A minibinder against a bacterial nucleotidyltransferase

The surface covered by the binder was a mostly helical face of a bacterial nucleotidyltransferase, where charged side chains surrounded a few nonpolar ones and a tyrosine-bearing loop lay at one edge. The binder was a helical miniprotein of 77 residues. All structures here were modeled, so every effect on binding is a prediction and not a measurement.

Target sequence: MKLDLSSFERALAALDRGLVRAAGAPGDEELRDACIQRFEFTFELAWKMLKRRLESDLPNPQEVDTMSYRGLIRTGAEQGLIDNVSAWFVYRDKRNLTSHTYDAAKAQEVFGVLADFARDARTLLQRLTQRGASDA

Starting binder: SSPRRRAFFSFHRRQMDLLRNDAPASEFAALAREKRRYMRDNGLEDDVLGQAGIENAEIGIPEAAESPERAEELLAQ

The two are predicted to dock like this:
């Protein structure tokens, strides 16, 4: 089954552009907040695509359906899709902080991991794409 | 702190609910049109935070990826 990665790819590209723009204007709180909103959207798509890939690849998709986030990330690592499990736990923690980023200190905390997230999400997208090509 | 910032955070929360619930494209489009109207009514069409949310809405509408003209058509209605 072919996995449609187009939304994840477009979301990640938008996040990348936002991060480039924010790097050119350090301290711009509106650019920061925009990056955080793009992050939250991209993160949701990333783990959904990982989940769908694992459901397609593993013998018991119902077991994948019921996995916790931590289980999903560990399984992704076992399957060669995720290199740095602990980083993905940090990204989920920062994603959980996004409901509190009306507070500038929390917003800066989330923003501080977004370059690392974008890099790791790009790797995940590339690996998901390669697995989709193998399915053909 | 501003009413503008609060409004954009509220729009974002609603958009994330749509994404989490696998809402149909029509709901993403309706929310995006509501947000564009808010931005227009308040002179915020160039607001970076507002534009980020519009782009996320386009991502949630697969038909919008067909062309920039299709995206504009869907979001203008």
């Amino acid at each position: 089954m072919k996995l449609d990665l187009s939304s994840f790819e477009r979301a990640l590209a938008a996040l990348d552009r936002g991060l480039v723009r924010a790097a050119g204007a350090p301290g711009d709180e509106e650019l920061r907040d925009a990056c955080i909103q793009r992050f939250e959207f991209t993160f949701e798509l990333a783990w959904k695509m990982l989940k769908r890939r694992l459901e397609s690849d593993l013998p018991n998709p119902q077991e994948v359906d019921t996995m916790s986030y931590r289980g999903l990330i560990r399984t992704g690592a076992e399957q060669g899709l995720i290199d740095n499990v602990s980083a993905w736990f940090v990204y989920r923690d920062k994603r959980n902080l996004t409901s509190h980023t009306y507070d500038a200190a929390k917003a800066q905390e989330v923003f501080g991991v977004l370059a690392d997230f974008a890099r790791d999400a790009r790797t995940l997208l590339q690996r998901l794409t390669q697995r989709g090509a193998s399915d053909a | 702190s501003s009413p503008r910032r609060r409004a954009f955070f509220s729009f974002h929360r609603r958009q994330m609910d749509l994404l989490r619930n696998d809402a149909p494209a029509s709901e993403f489009a309706a929310l995006a049109r509501e947000k564009r109207r808010y931005m227009r009514d308040n002179g915020l069409e160039d607001d970076v935070l507002g534009q980020a949310g519009i782009e996320n809405a386009e991502i949630g509408i697969p038909e919008a990826a067909e062309s920039p003209e299709r995206a504009e058509e869907l979001l203008a209605q």

At the start, the binder's first helix ran from the target's Tyr102 past Asp33 and Glu40 to Phe41 and Glu44. Its third helix lay against the target's Ala34, Phe41, Arg10 and Ser7. Each trial made one or more swaps in the working design, the best binder so far, and was compared with it.

The first trial combined N56L and E58Q in the third helix, and computed binding went up sharply. The binder's Asn56 had touched only the target's Phe41, whereas leucine also reached Gln37 and Arg38, displacing the binder's Ala52 from the latter. Position 58 kept its backbone hydrogen bond to the target's Arg10. Leucine plausibly suited the aromatic ring and nonpolar side-chain stems around it, but the swaps came as a pair, and both were carried forward.

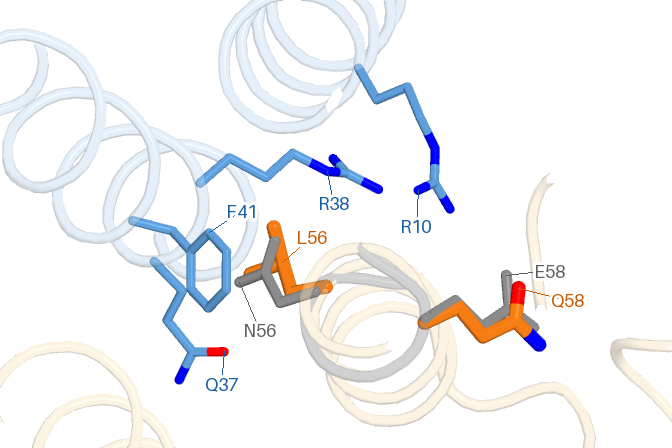
N56L and E58Q with the target's Arg10, Gln37, Arg38 and Phe41, showing old side chains in gray, new ones in orange and target residues in blue. These views use one predicted model apiece and draw its polar contacts as dashes; the text goes by what most predictions agree on, which may be fewer bonds.

Next, L56F was strongly disfavored by the calculation. Phenylalanine kept the target's Phe41 but lost Gln37 and Arg38, and nearby binder residues lost packing as well. The rigid ring probably fitted poorly between the helices, so leucine stayed.

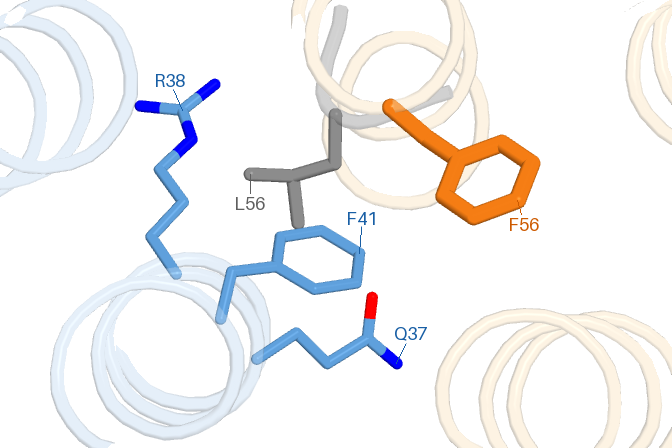
L56F beside the target's Gln37, Arg38 and Phe41.

E63L, farther along that helix, was predicted to be beneficial. Glutamate had made no lasting contact, while leucine packed against the target's Ser7 and Leu45. The added nonpolar contact apparently outweighed losses elsewhere, including a salt bridge from the binder's Asp22 to the target's Arg52. Leu63 joined the working design.

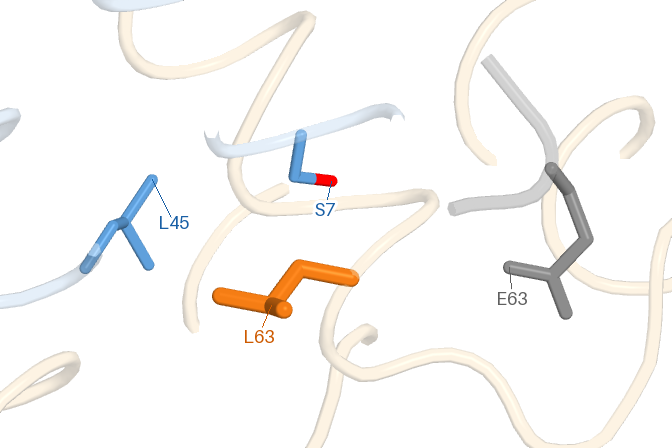
E63L near the target's Ser7 and Leu45, with the old binder laid onto the new pose.

L49K left computed binding about level. Leucine had rested on the target's Asp33, Ala34 and Gln37; lysine kept Asp33 and formed a salt bridge with Glu30. Trading packing for an ion pair seemed to be an even exchange, and the swap was not kept.

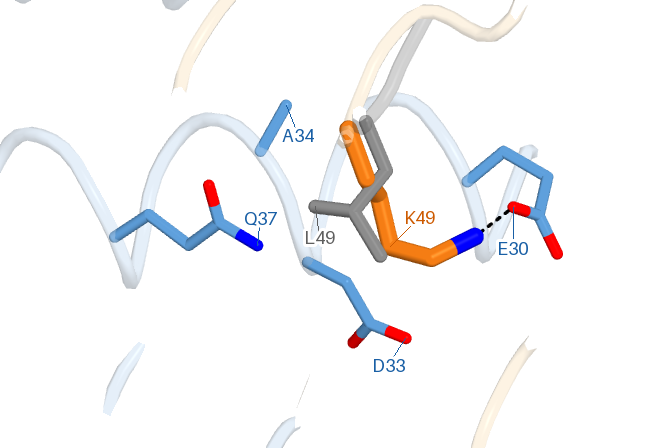
L49K with the target's Glu30, Asp33, Ala34 and Gln37.

In the first helix, F9M was predicted to be neutral. The binder's Phe9 had lain against the target's Asp33 and Tyr102, and methionine retained only Tyr102. The binder's Arg5 also let go of that tyrosine, at no evident cost. Phe9 remained.

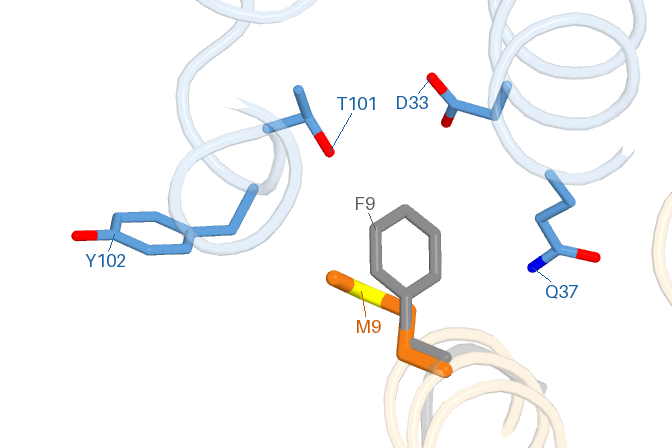
F9M among the target's Asp33, Gln37, Thr101 and Tyr102.

R5Q with F8D made little difference in silico. Glutamine gave up arginine's salt bridge to the target's Asp33 and its backbone hydrogen bonds to Thr101 and Tyr102, but also removed a positive charge near the target's Arg32. Aspartate hydrogen-bonded to the target's Gln37, which Phe8 had only grazed. These effects may have canceled, and neither swap was adopted.

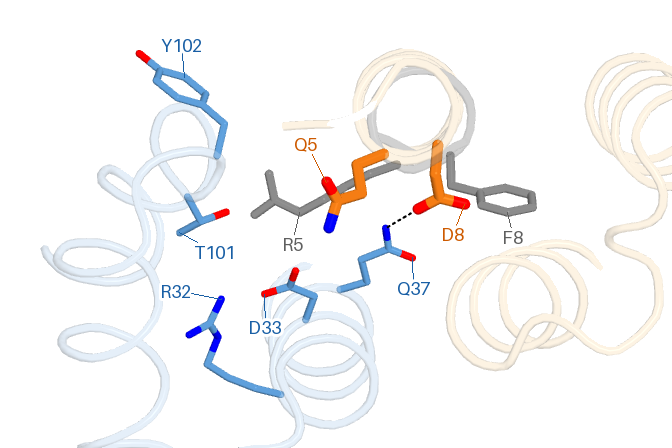
R5Q and F8D with the target's Arg32, Asp33, Gln37, Thr101 and Tyr102.

The pairing of F9H and L56V underperformed badly in silico and was dropped. Histidine lost phenylalanine's contacts with the target's Asp33 and Tyr102. Valine, shorter than leucine and less suited to a helix, held Phe41 but missed Gln37 and Arg38. Either swap, or both, could have caused the decline.

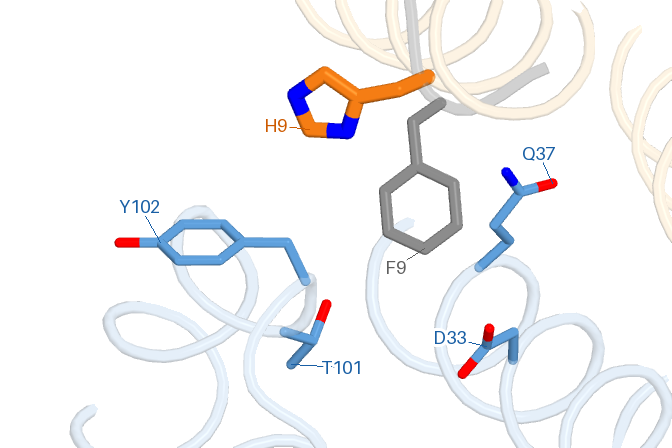
F9H near the target's Asp33, Gln37, Thr101 and Tyr102.

F9R together with Q58E was neither favored nor disfavored by the calculation. Arginine lost the target's Asp33 and only brushed Tyr102, while the restored glutamate kept the backbone hydrogen bond to Arg10. A backbone bond needs no particular side chain, which may explain the tolerance at position 58. The working design stood.

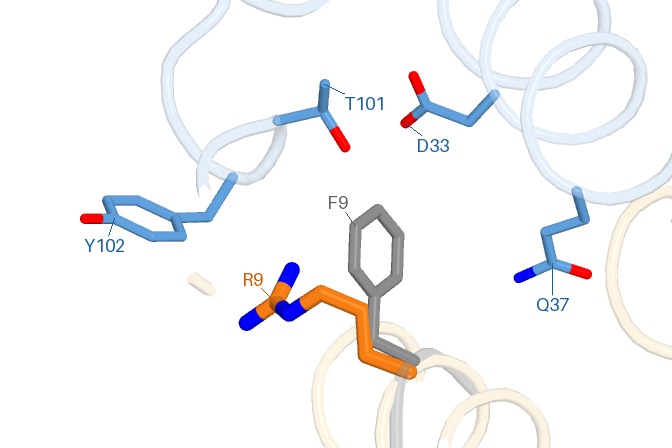
F9R beside the target's Asp33, Gln37, Thr101 and Tyr102.

With L56H and I59T, computed binding went down steeply. Histidine still touched the target's Gln37, Arg38 and Phe41, as leucine had. Threonine kept Ser7 and Phe41 but lost isoleucine's packing against Arg10 and Ala11. Making both positions more polar probably hurt beside the target's aromatic ring, though the blame could not be divided. Both swaps were discarded.

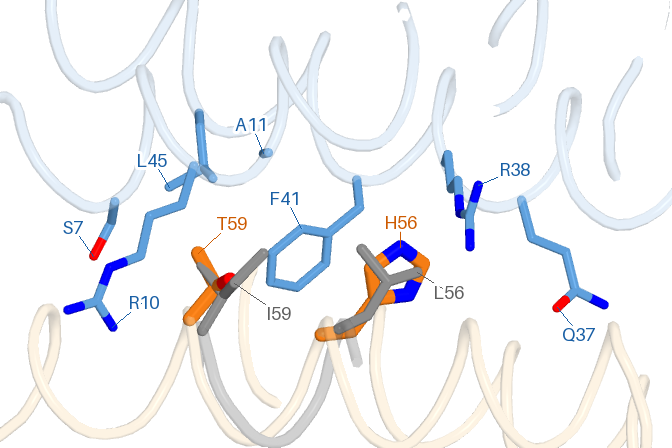
L56H and I59T with the target's Ser7, Arg10, Ala11, Gln37, Arg38, Phe41 and Leu45.

F9G and H12N were jointly predicted to be neutral and were not retained. Glycine gave up the contacts with the target's Asp33 and Tyr102, while asparagine reproduced histidine's packing on Gln37 and hydrogen bond to Glu40. That position 9 could lose its whole side chain suggested that Val56 had been the likelier problem in the F9H pairing.

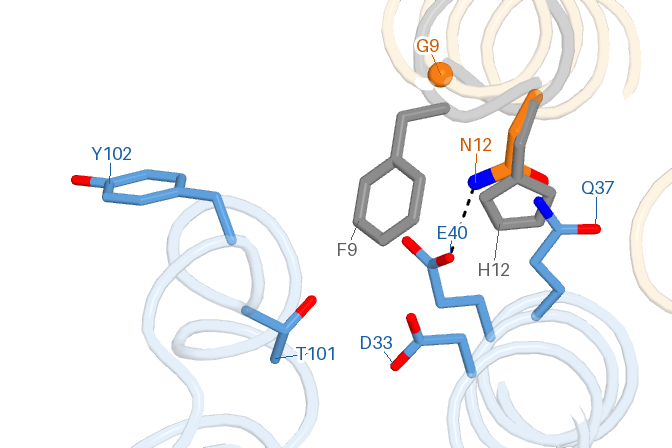
F9G and H12N with the target's Asp33, Gln37, Glu40, Thr101 and Tyr102.

Q15L with P62I outperformed the working design in silico. Leucine offered the target's Phe41 a nonpolar partner in place of glutamine, and isoleucine packed against the target's Arg10, which proline had scarcely reached. The binder's Leu63 gained a backbone hydrogen bond to Ser7, although its Glu55 lost a salt bridge to Arg38 and its Gln58 lost the bond to Arg10. Better packing and removing a helix proline were both plausible causes, and both swaps were carried forward.

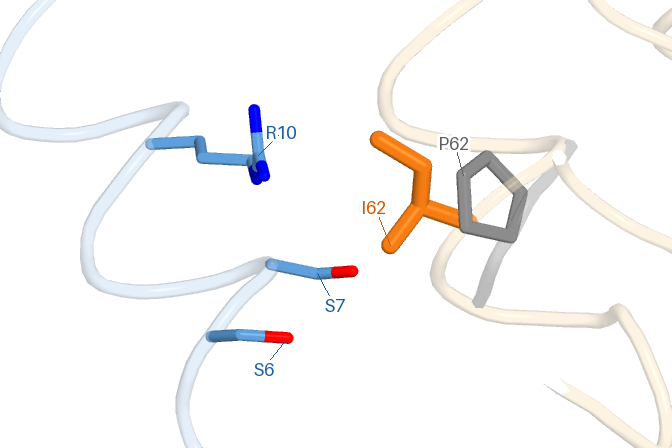
P62I next to the target's Ser6, Ser7 and Arg10.

Computed binding hardly moved with L15I and R20L. Isoleucine met the target's Phe41 as leucine had. At position 20, leucine kept the packing against Glu44 and shed arginine's salt bridges to Glu40 and Glu44, along with its proximity to the target's Arg95. Lost attraction and relieved repulsion may have balanced, and neither swap was kept.

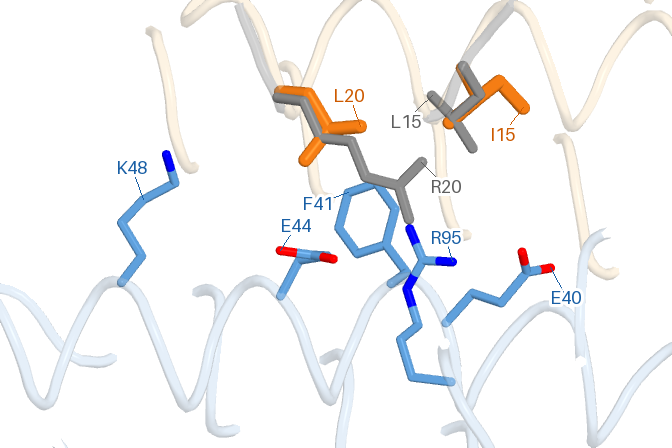
L15I and R20L with the target's Glu40, Phe41, Glu44, Lys48 and Arg95.

R5K plus F8M was predicted to have little effect. Lysine preserved the salt bridge to the target's Asp33, still close to Arg32, but lost arginine's hold on Thr101 and Tyr102. Methionine, like phenylalanine, only skimmed the target's Gln37. The loop contacts again looked dispensable, and the working design was unchanged.

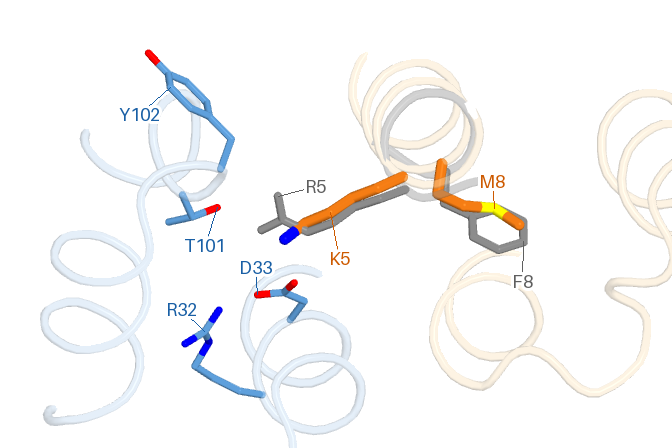
R5K and F8M near the target's Arg32, Asp33, Thr101 and Tyr102.

The reversal L56N came out about even in the calculation. Asparagine touched only the target's Phe41, while the binder's Ala52 and Glu55 regained contact with Arg38. Those neighbors may have compensated, but the contacts did not clearly explain why this reversal cost so little after the first trial's large gain. Leucine stayed, though it could not claim that gain alone.

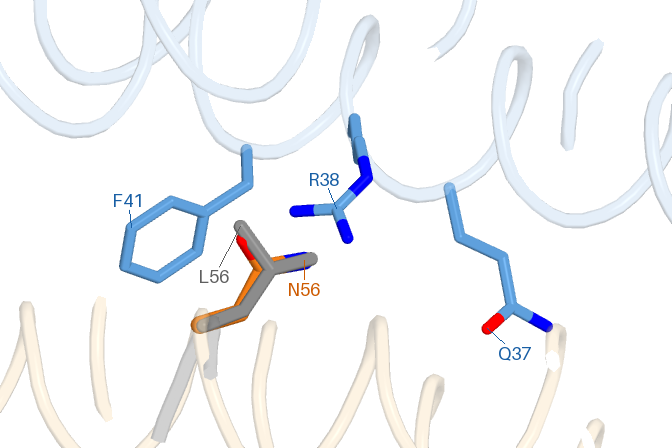
L56N beside the target's Gln37, Arg38 and Phe41.

R20Y with V48A was neutral in silico. Tyrosine replaced arginine's salt bridges with a hydrogen bond to the target's Glu40 and still leaned on Glu44. Alanine made only glancing contact with the target's Leu31, against which valine had packed. Neither position seemed demanding, and the pair was set aside.

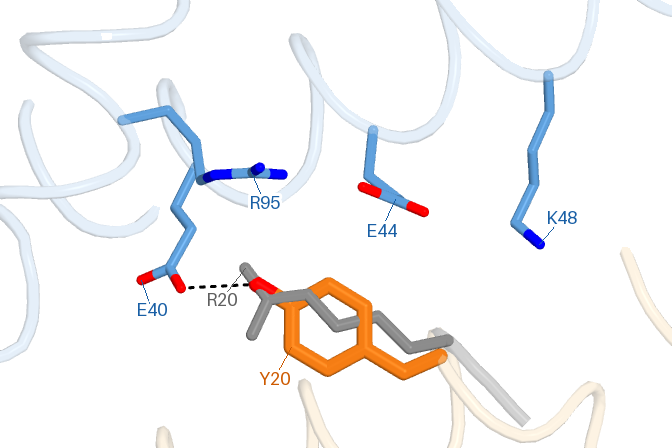
R20Y with the target's Glu40, Glu44, Lys48 and Arg95.

R20K produced no clear change in computed binding. Lysine packed against the target's Glu44 and remained near Arg95, yet formed neither of arginine's salt bridges. Since the repulsion persisted, those bridges probably contributed little. Arg20 was retained.

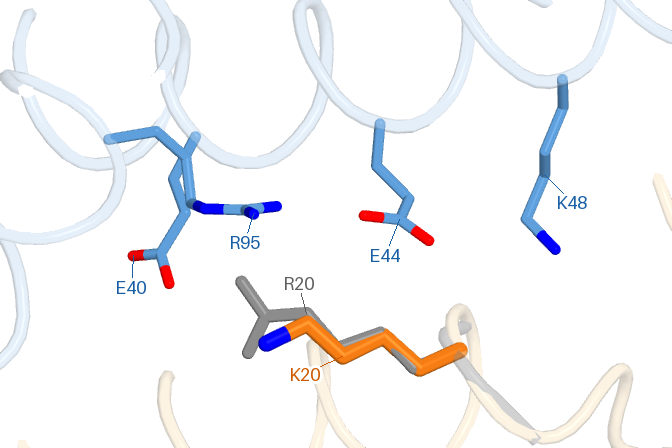
R20K among the target's Glu40, Glu44, Lys48 and Arg95.

F9D and A52P together were predicted to be neutral. Aspartate lost phenylalanine's contacts with the target's Asp33 and Tyr102, while proline kept alanine's contact with Ala34 and added Arg38. Proline often strains a helix, but no net penalty appeared. Neither swap was adopted.

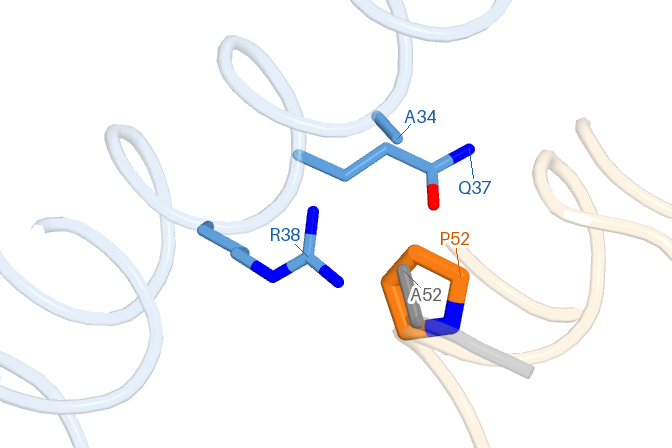
A52P with the target's Ala34, Gln37 and Arg38.

The best design overall carried Q15L, N56L, E58Q, P62I and E63L. It far outperformed the starting binder in silico, and its interface was predicted with confidence.

Final binder: SSPRRRAFFSFHRRLMDLLRNDAPASEFAALAREKRRYMRDNGLEDDVLGQAGIELAQIGIILAAESPERAEELLAQ

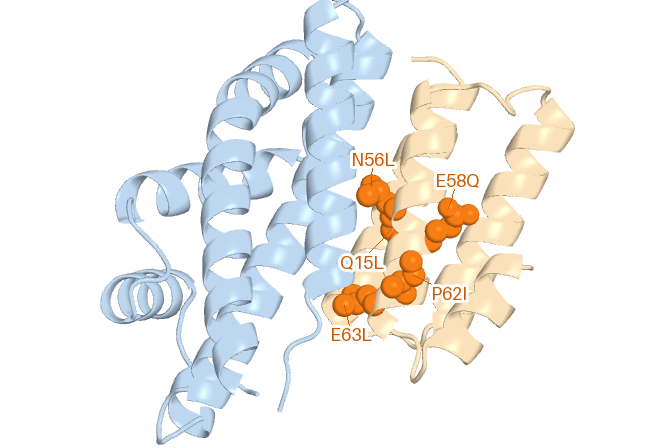
The whole final complex, with the target in pale blue, the binder in pale orange and side chains that differ from the start as orange spheres.

The predictions favored aliphatic side chains on and around the target's Phe41, which the binder covered with Leu15, Met16, Leu19, Leu56 and Ile59. They also favored extending that cover toward the target's Ser7, Arg10 and Leu45, with leucine at position 63 and, as part of a pair, isoleucine at 62. Position 15 accepted either leucine or isoleucine.

Binder position 56 appeared sensitive to shape, since leucine and asparagine, which branch at the same carbon, were both tolerated. The calculations argued against phenylalanine there and, less directly because other swaps accompanied them, against valine or histidine at 56 and threonine at 59. Position 12 kept its hydrogen bond to the target's Glu40 as either histidine or asparagine. Binder positions 5, 8, 9, 20, 48 and 49 accepted varied chemistry with little predicted change, so the models rewarded well-fitted nonpolar packing more than salt bridges around the rim.